# Substitutions in a helical minibinder against V-type ATP synthase subunit F

The only tryptophan of the target sequence lies in a loop, near a surface of aliphatic side chains supplied by strands and helices. This target, V-type ATP synthase subunit F from an unclassified member of the Planctomycetota, was paired with a 74-residue minibinder that met it with two helices. All structures and binding effects described here were predicted by computation, and none is an experimental observation.

Target sequence: MLKILAIVEPEIARGLRLSGVETRIAHSPTQVKDCLVETLRSKDCGIVIVDKAHVDSFNEGTKRLIEESSVPLVVPLPLNMKWSKDSDKGGDTYVKDMIRHAIGYHIKIK

Starting binder sequence: SEDAREFVKGILRQALLVLEFNRERAKEEIRRLKERLARGEGDPEELKEKIKANENYVRRLEAAIRTIQAELAQ

Folding the sequences together gives this model.
């Protein structure tokens, strides 16, 4: 089993600690970048979940490092996406939006 | 709590979709590289290296997919 790490804001971290997902708290793109670079160097994690909005703000060199990494596999997700509190979006619409955001993430083919 | 558990599952399902999508892209790229190699197109040593790199990448993606599936199963 691979170690899963999430680089997230504190509120999200509290929820994730109830699972097998380890967390590192970060509040800004700079903090996320620092944590991410550390994980890329240490290779202690198999999977790193990170907010896509922060990754999108990085310079091209950093983005390339993330895309080329196989250990860890860096998985940018739309974690800053506002989840409807009343869930008035149909589940189908939410899933479709999530897939569109996920397809926008391209790990570099080796 | 129940809300936290569903939120975590949502995150893990999104990660699974990304990993599965990239696994299929890598498999397709391997197929394309093998076809070029069979046709004698390009540098065979470069093609073999790219095939190996993508095969290693697929193995890593599959291990990650299994890990996330195991987390979702509980």
């Amino acid at each position: 089993m691979l170690k899963i790490l999430a680089i997230v804001e504190p509120e999200i971290a509290r929820g994730l600690r109830l699972s097998g997902v380890e967390t590192r708290i970060a509040h800004s793109p700079t903090q996320v970048k620092d944590c991410l670079v550390e994980t890329l160097r240490s290779k202690d994690c198999g999977i790193v979940i990170v907010d896509k909005a922060h990754v999108d703000s990085f310079n091209e060199g950093t983005k390339r490092l993330i895309e080329e990494s196989s250990v860890p596999l860096v998985v940018p997700l739309p974690l800053n996406m506002k989840w409807s509190k009343d869930s008035d979006k149909g589940g189908d619409t939410y899933v479709k939006d999530m897939i569109r955001h996920a397809i926008g993430y391209h790990i570099k083919i080796k | 709590s129940e809300d936290a558990r569903e939120f975590v599952k949502g995150i893990l399902r999104q990660a699974l979709l990304v990993l599965e999508f990239n696994r299929e892209r890598a498999k397709e790229e391997i197929r394309r590289l093998k076809e070029r190699l069979a046709r004698g197109e390009g540098d065979p040593e470069e093609l073999k290296e790219k095939i190996k790199a993508n095969e290693n990448y697929v193995r890593r993606l599959e291990a990650a997919i299994r890990t996330i599936q195991a987390e979702l199963a509980q």

Each step introduced one or two substitutions into the incumbent, the best design up to that point, and was judged against it.

## The first helix and its flanks

Step 1 combined Q14->M and L17->M in the binder's first helix, where Q14 had rested against target L77 and M98, and L17 against target I99. The modelled interface improved, and this variant became the incumbent. Both methionines kept the earlier contacts, M14 adding target P78 and M17 adding target I103. Flexible, nonpolar side chains probably suited this hydrophobic surface, although the two contributions could not be separated.

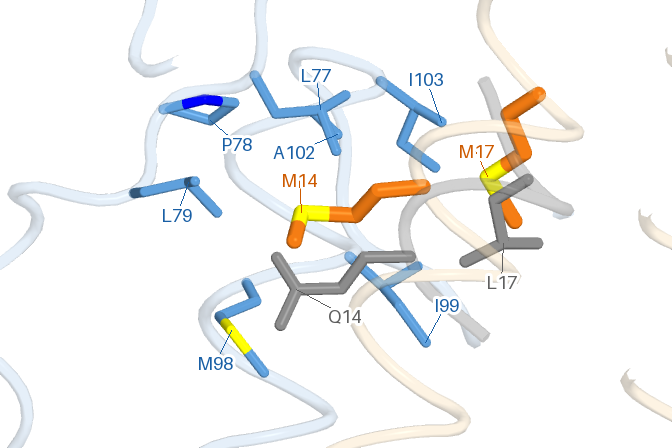
Q14->M and L17->M near target L77, P78, M98, I99 and I103, with old side chains gray, new ones orange and target residues blue. Dashes in these pictures mark polar contacts in a single prediction; the discussion ignores those that don't recur across predictions.

Step 2 paired M14->I with Y57->R in the second helix. Binder M14 had contacted target L77, P78 and M98, while Y57 lay against target L73. The variant was predicted to bind far worse, and no reliable complex emerged. Either a shorter, branched residue at position 14 or a charge beside the target leucine might have been responsible.

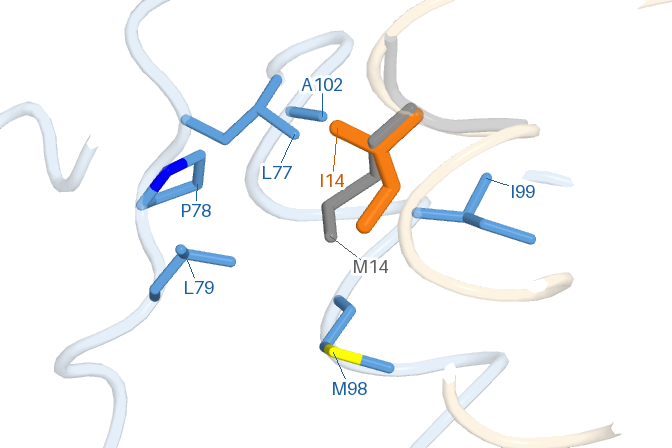
M14->I, overlaid on the incumbent's pose, near target L77, P78 and M98.

In step 3, A4->R and A15->S replaced first-helix alanines that had only grazed the target, the former at L18 and the latter at I49, V75 and L77. The pair was predicted to be severely damaging. The binder could not be placed with confidence, so it remained conjecture whether the bulky arginine or a hydroxyl facing nonpolar strands mattered more.

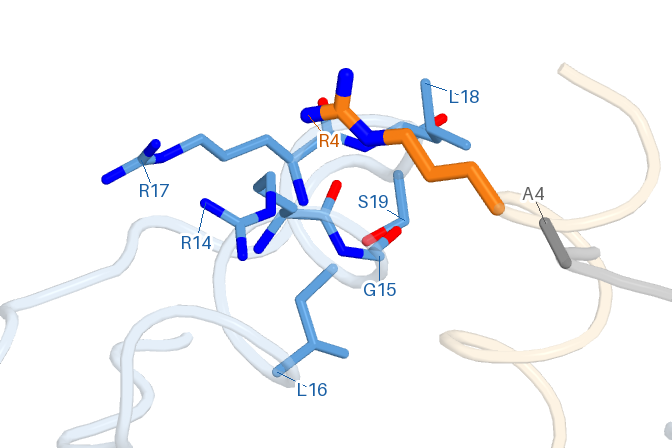
A4->R, overlaid on the incumbent's pose, beside target R14 through S19.

Step 4 made I11->F in the first helix and E71->A in the second. Binder I11 had touched target L79, and E71 had leaned on target G20 and hydrogen-bonded to its backbone. The modelled interface deteriorated. F11 reached target A6, I12, L16, I49, L77 and L79, whereas A71 had no lasting partner, and the binder shifted. The ring may have displaced the helix, or the lost hydrogen bond may have outweighed the added packing.

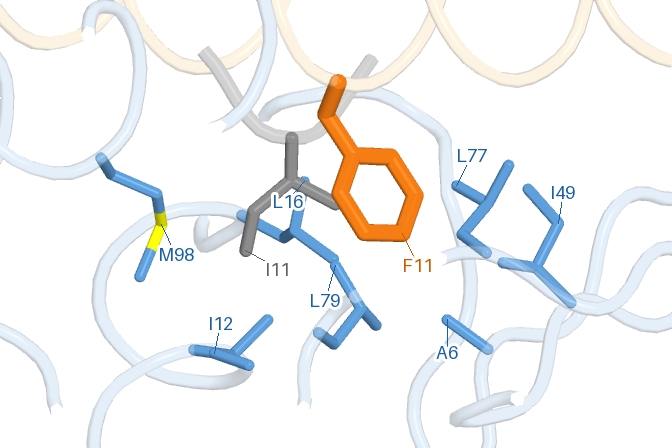
I11->F among target A6, I12, L16, I49, L77 and L79.

## The second helix beside target V71 and L73

Step 5 introduced R60->N alone, at a binder position that had lain against the target's loop residues S70 and V71. The result was a far poorer predicted binder. It adopted a different pose, with N60 only skimming target S84, K89, G90 and G91. The long arginine side chain presumably helped to locate the helix in a way that asparagine could not.

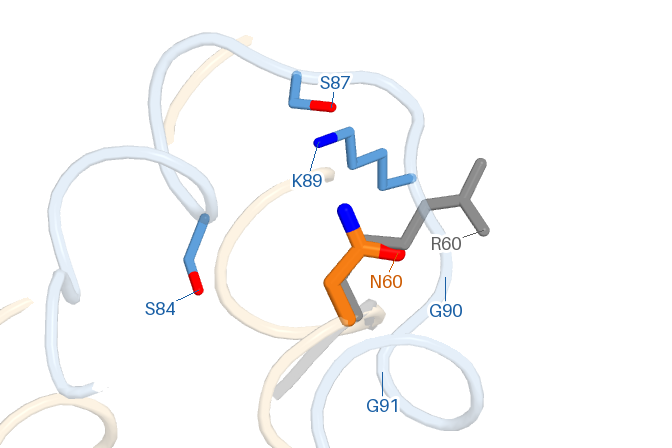
R60->N near target S84, K89, G90 and G91, with the earlier binder overlaid on the variant's pose.

In step 6, E6->D altered a first-helix residue without a persistent target contact, and L61->M a second-helix residue adjoining target L73. This design was predicted to bind more weakly. M61 still met L73, and binder N22 and A53 gained contacts with target I107 and K110, respectively. The contacts did not explain the decline.

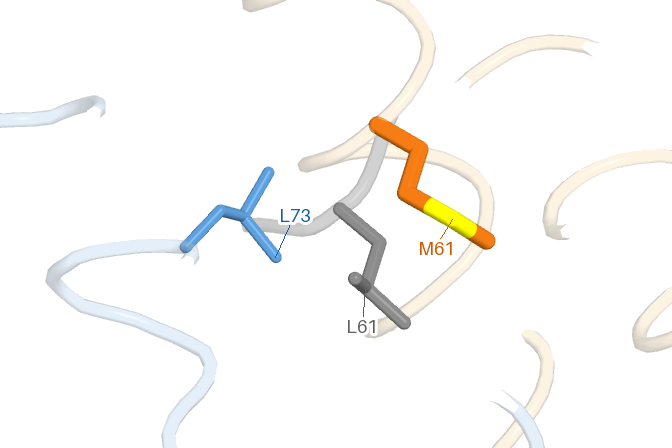
L61->M beside target L73.

## The first helix along target L16 and the strands

Step 7 joined I11->W to R66->K. Binder I11 had touched target L79, while R66, in the second helix, had no regular partner. The variant was predicted to bind worse. W11 contacted target V8, I12, L16 and L79, and contacts appeared elsewhere, but the binder's own V8 lost target G15. As in step 4, an aromatic residue at position 11 reached more of the target without a net benefit, which suggested excess bulk, although neither ring was tested alone.

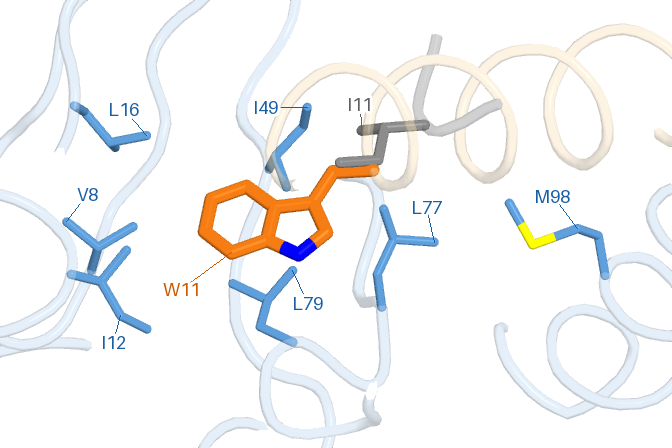
I11->W among target V8, I12, L16 and L79.

Step 8, V8->G, removed a binder side chain that had sat against G15 and L16 of a target helix. The design was predicted to bind more tightly and became the incumbent, retaining both methionines. G8 only brushed target G15, L16 and S19, but the backbone of binder R5 and K9 now hydrogen-bonded to target S19, and binder L12 met target V21. Glycine usually costs a helix some stability, yet here it plausibly let the two helices approach more closely.

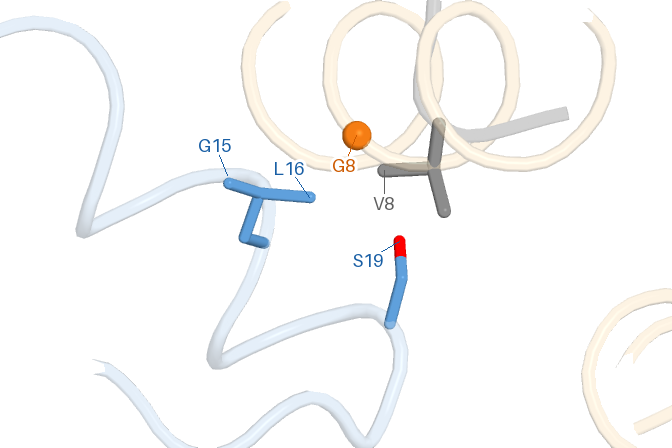
V8->G opposite target G15, L16 and S19.

Step 9 comprised A15->Q and F21->I. In the incumbent, binder A15 nestled against target I49, and F21 made glancing contact with target Y105. The modelled interface deteriorated sharply, leaving no dependable pose. Glutamine may have been too large and polar for the space over I49, though a contribution from position 21 could not be excluded.

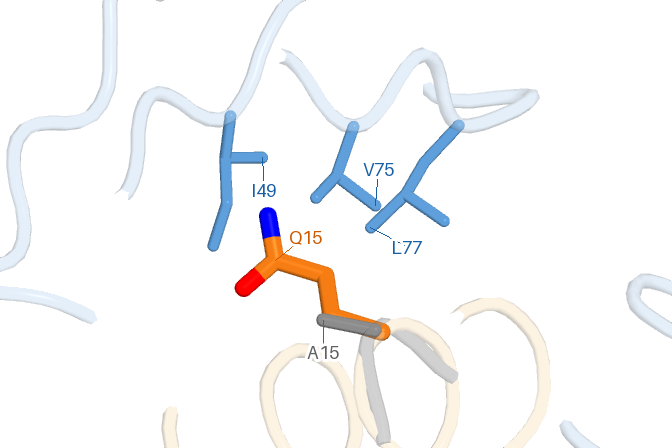
A15->Q, overlaid on the incumbent's pose, facing target I49, V75 and L77.

## Aliphatic packing across both helices

In step 10, I68->L exchanged isomers at a second-helix position resting on target I47. The substitution was predicted to be tolerated, with essentially no change, and was not retained. L68 preserved that contact, suggesting that either aliphatic shape served. Binder K9 lost its hydrogen bond to target S19, and binder M14 lost target V95 and I99, without evident cost.

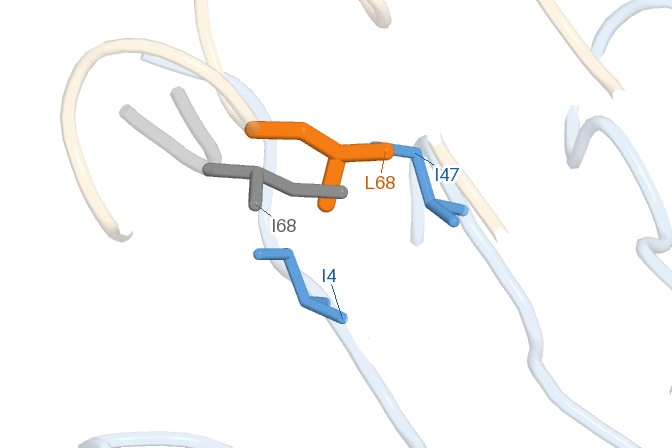
I68->L beside target I4 and I47.

Step 11 combined I11->L and M14->I. By then binder I11 contacted target L16, L79 and W83, the loop tryptophan, while M14 contacted target L77, P78, W83, V95 and I99. The variant was predicted to bind far more weakly. L11 met target L16, L79 and M98, and I14 met only V95 and M98, so neither reached W83. Binder A15 also parted from target I49, and V18 and L19 from target V75. Altered branching may have unseated this stretch of helix; M14->I was a suspect shared with step 2, but was never isolated.

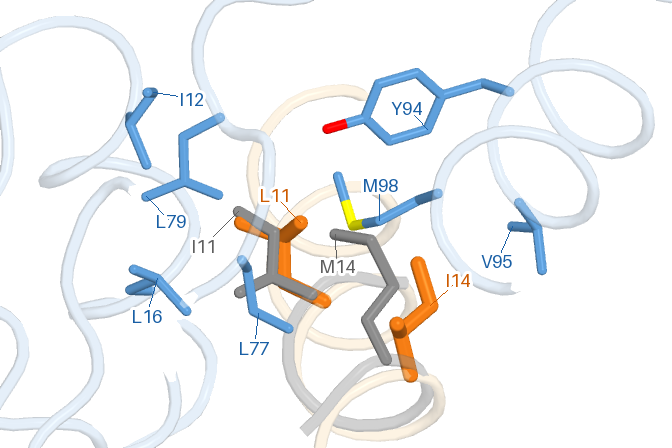
I11->L and M14->I near target L16, L77, L79, V95 and M98.

Step 12 made L12->F, where the binder's leucine had touched target V21. This was a much poorer predicted binder. F12 kept V21 and, along with binder E71, gained target I4, but the backbone hydrogen bonds to target S19 disappeared, as did the contact of binder I11 with target L79. The larger ring probably wedged the first helix away from its close fit.

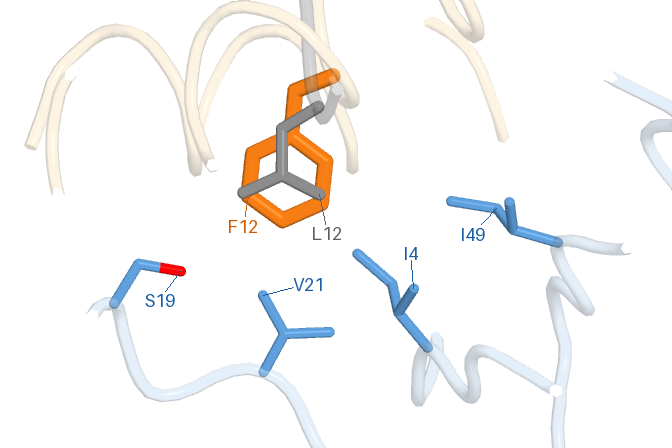
L12->F near target I4, S19, V21 and I49.

## The target's strands and amino terminus

Step 13 introduced A64->R where the second helix had presented a methyl group to target I47. The change was predicted to be highly damaging, and no credible bound arrangement was found. A long, charged side chain most likely could not fit where the helix lay close against a hydrophobic strand.

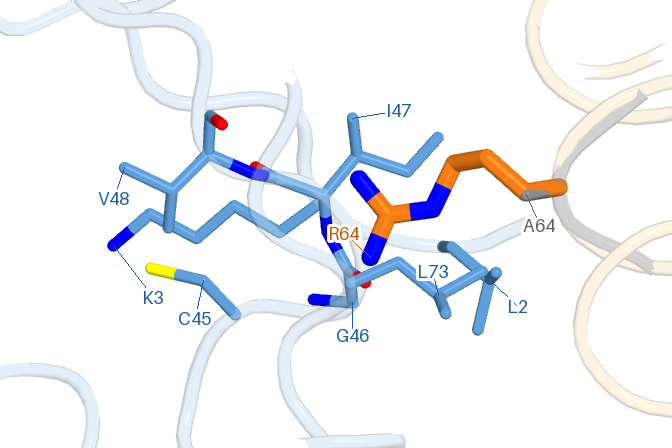
A64->R, overlaid on the incumbent's pose, near target L2, I47 and L73.

In step 14, E71->Y replaced a binder glutamate that now only grazed target M1, I4, S19 and G20. Predicted binding was about the same, and the incumbent stayed. Y71 settled against target M1, I4, G20 and V21, while the backbone hydrogen bonds to target S19 and the contact of binder M14 with target W83 were lost. Gains and losses may have cancelled.

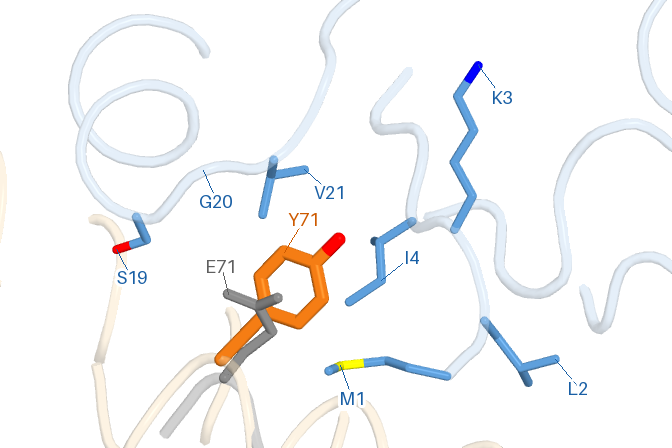
E71->Y beside target M1, I4, G20 and V21.

Step 15 coupled A15->G with L19->N, at first-helix positions that had covered target I49 and V75, respectively. The design was predicted to bind much worse, and its placement was uncertain. Both substitutions removed nonpolar surface and introduced residues less favorable to a helix, so either could have caused the decline.

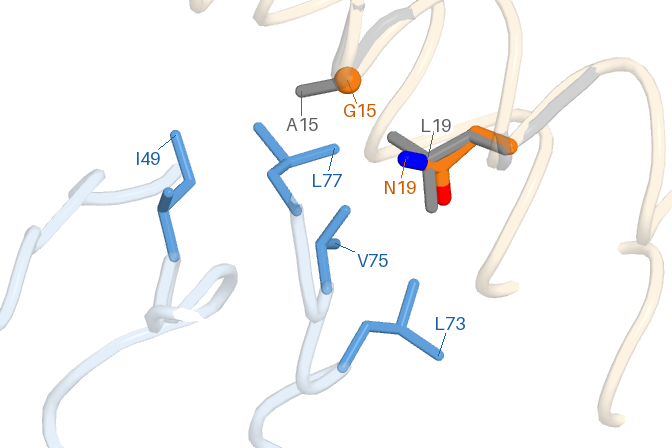
A15->G and L19->N, overlaid on the incumbent's pose, facing target I49, L73, V75 and L77.

Step 16, A70->G, deleted a second-helix methyl group that had touched target M1. It was predicted to be tolerated, leaving binding about level, and was not adopted. G70 had no consistent partner, while binder R25 gained target I109, and binder N54 met target K110 and hydrogen-bonded to its backbone. The contact with M1 was perhaps dispensable, or was offset by these distant gains.

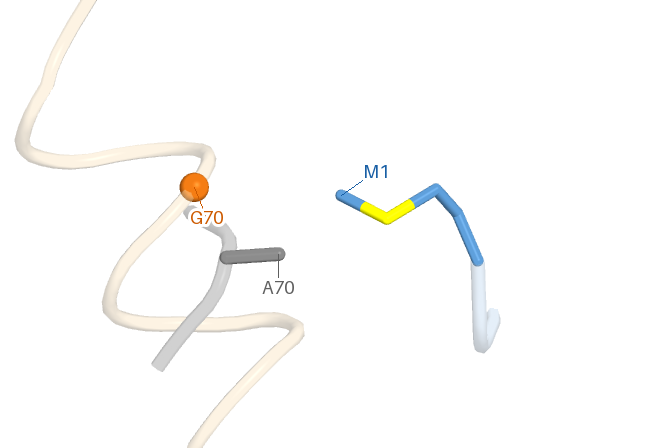
A70->G beside target M1.

## The interface as a whole

The best design overall was the incumbent from step 8, which carried V8->G, Q14->M and L17->M. It was a better predicted binder than the starting design, and its interface was modelled with confidence.

Final binder sequence: SEDAREFGKGILRMALMVLEFNRERAKEEIRRLKERLARGEGDPEELKEKIKANENYVRRLEAAIRTIQAELAQ

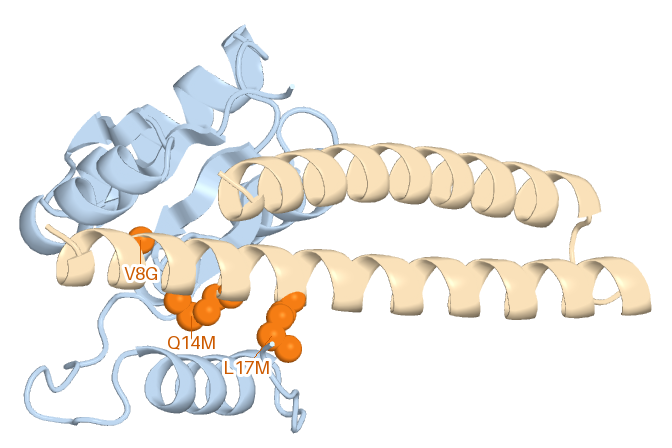
The whole final complex, with the target pale blue, the binder pale orange and the side chains that differ from the start as orange spheres.

The predictions favored a closely fitted, largely aliphatic binding face. On the first helix, I11 and M14 shared target W83, while A15, V18 and L19 covered target I49 and V75. Methionines at binder positions 14 and 17 were favored as a pair, as was glycine at position 8, where the neighboring backbone could bond to target S19. On the second helix, the models preferred a long arginine at position 60 beside target V71 and a small alanine at position 64 over target I47. Binder Y57 and L61 covered target L73, and T67 hydrogen-bonded to the backbone of target L2. Binder positions 68, 70 and 71 each accepted an alternative without gain.

The predictions argued most directly against phenylalanine at binder position 12, asparagine at 60 and arginine at 64. Paired substitutions also cautioned, less conclusively, against aromatic rings at 11, isoleucine at 14 and the replacement of alanine at 15. Overall, they favored nonpolar side chains that let the helices lie close to this target over bulkier ones that merely touched more of it.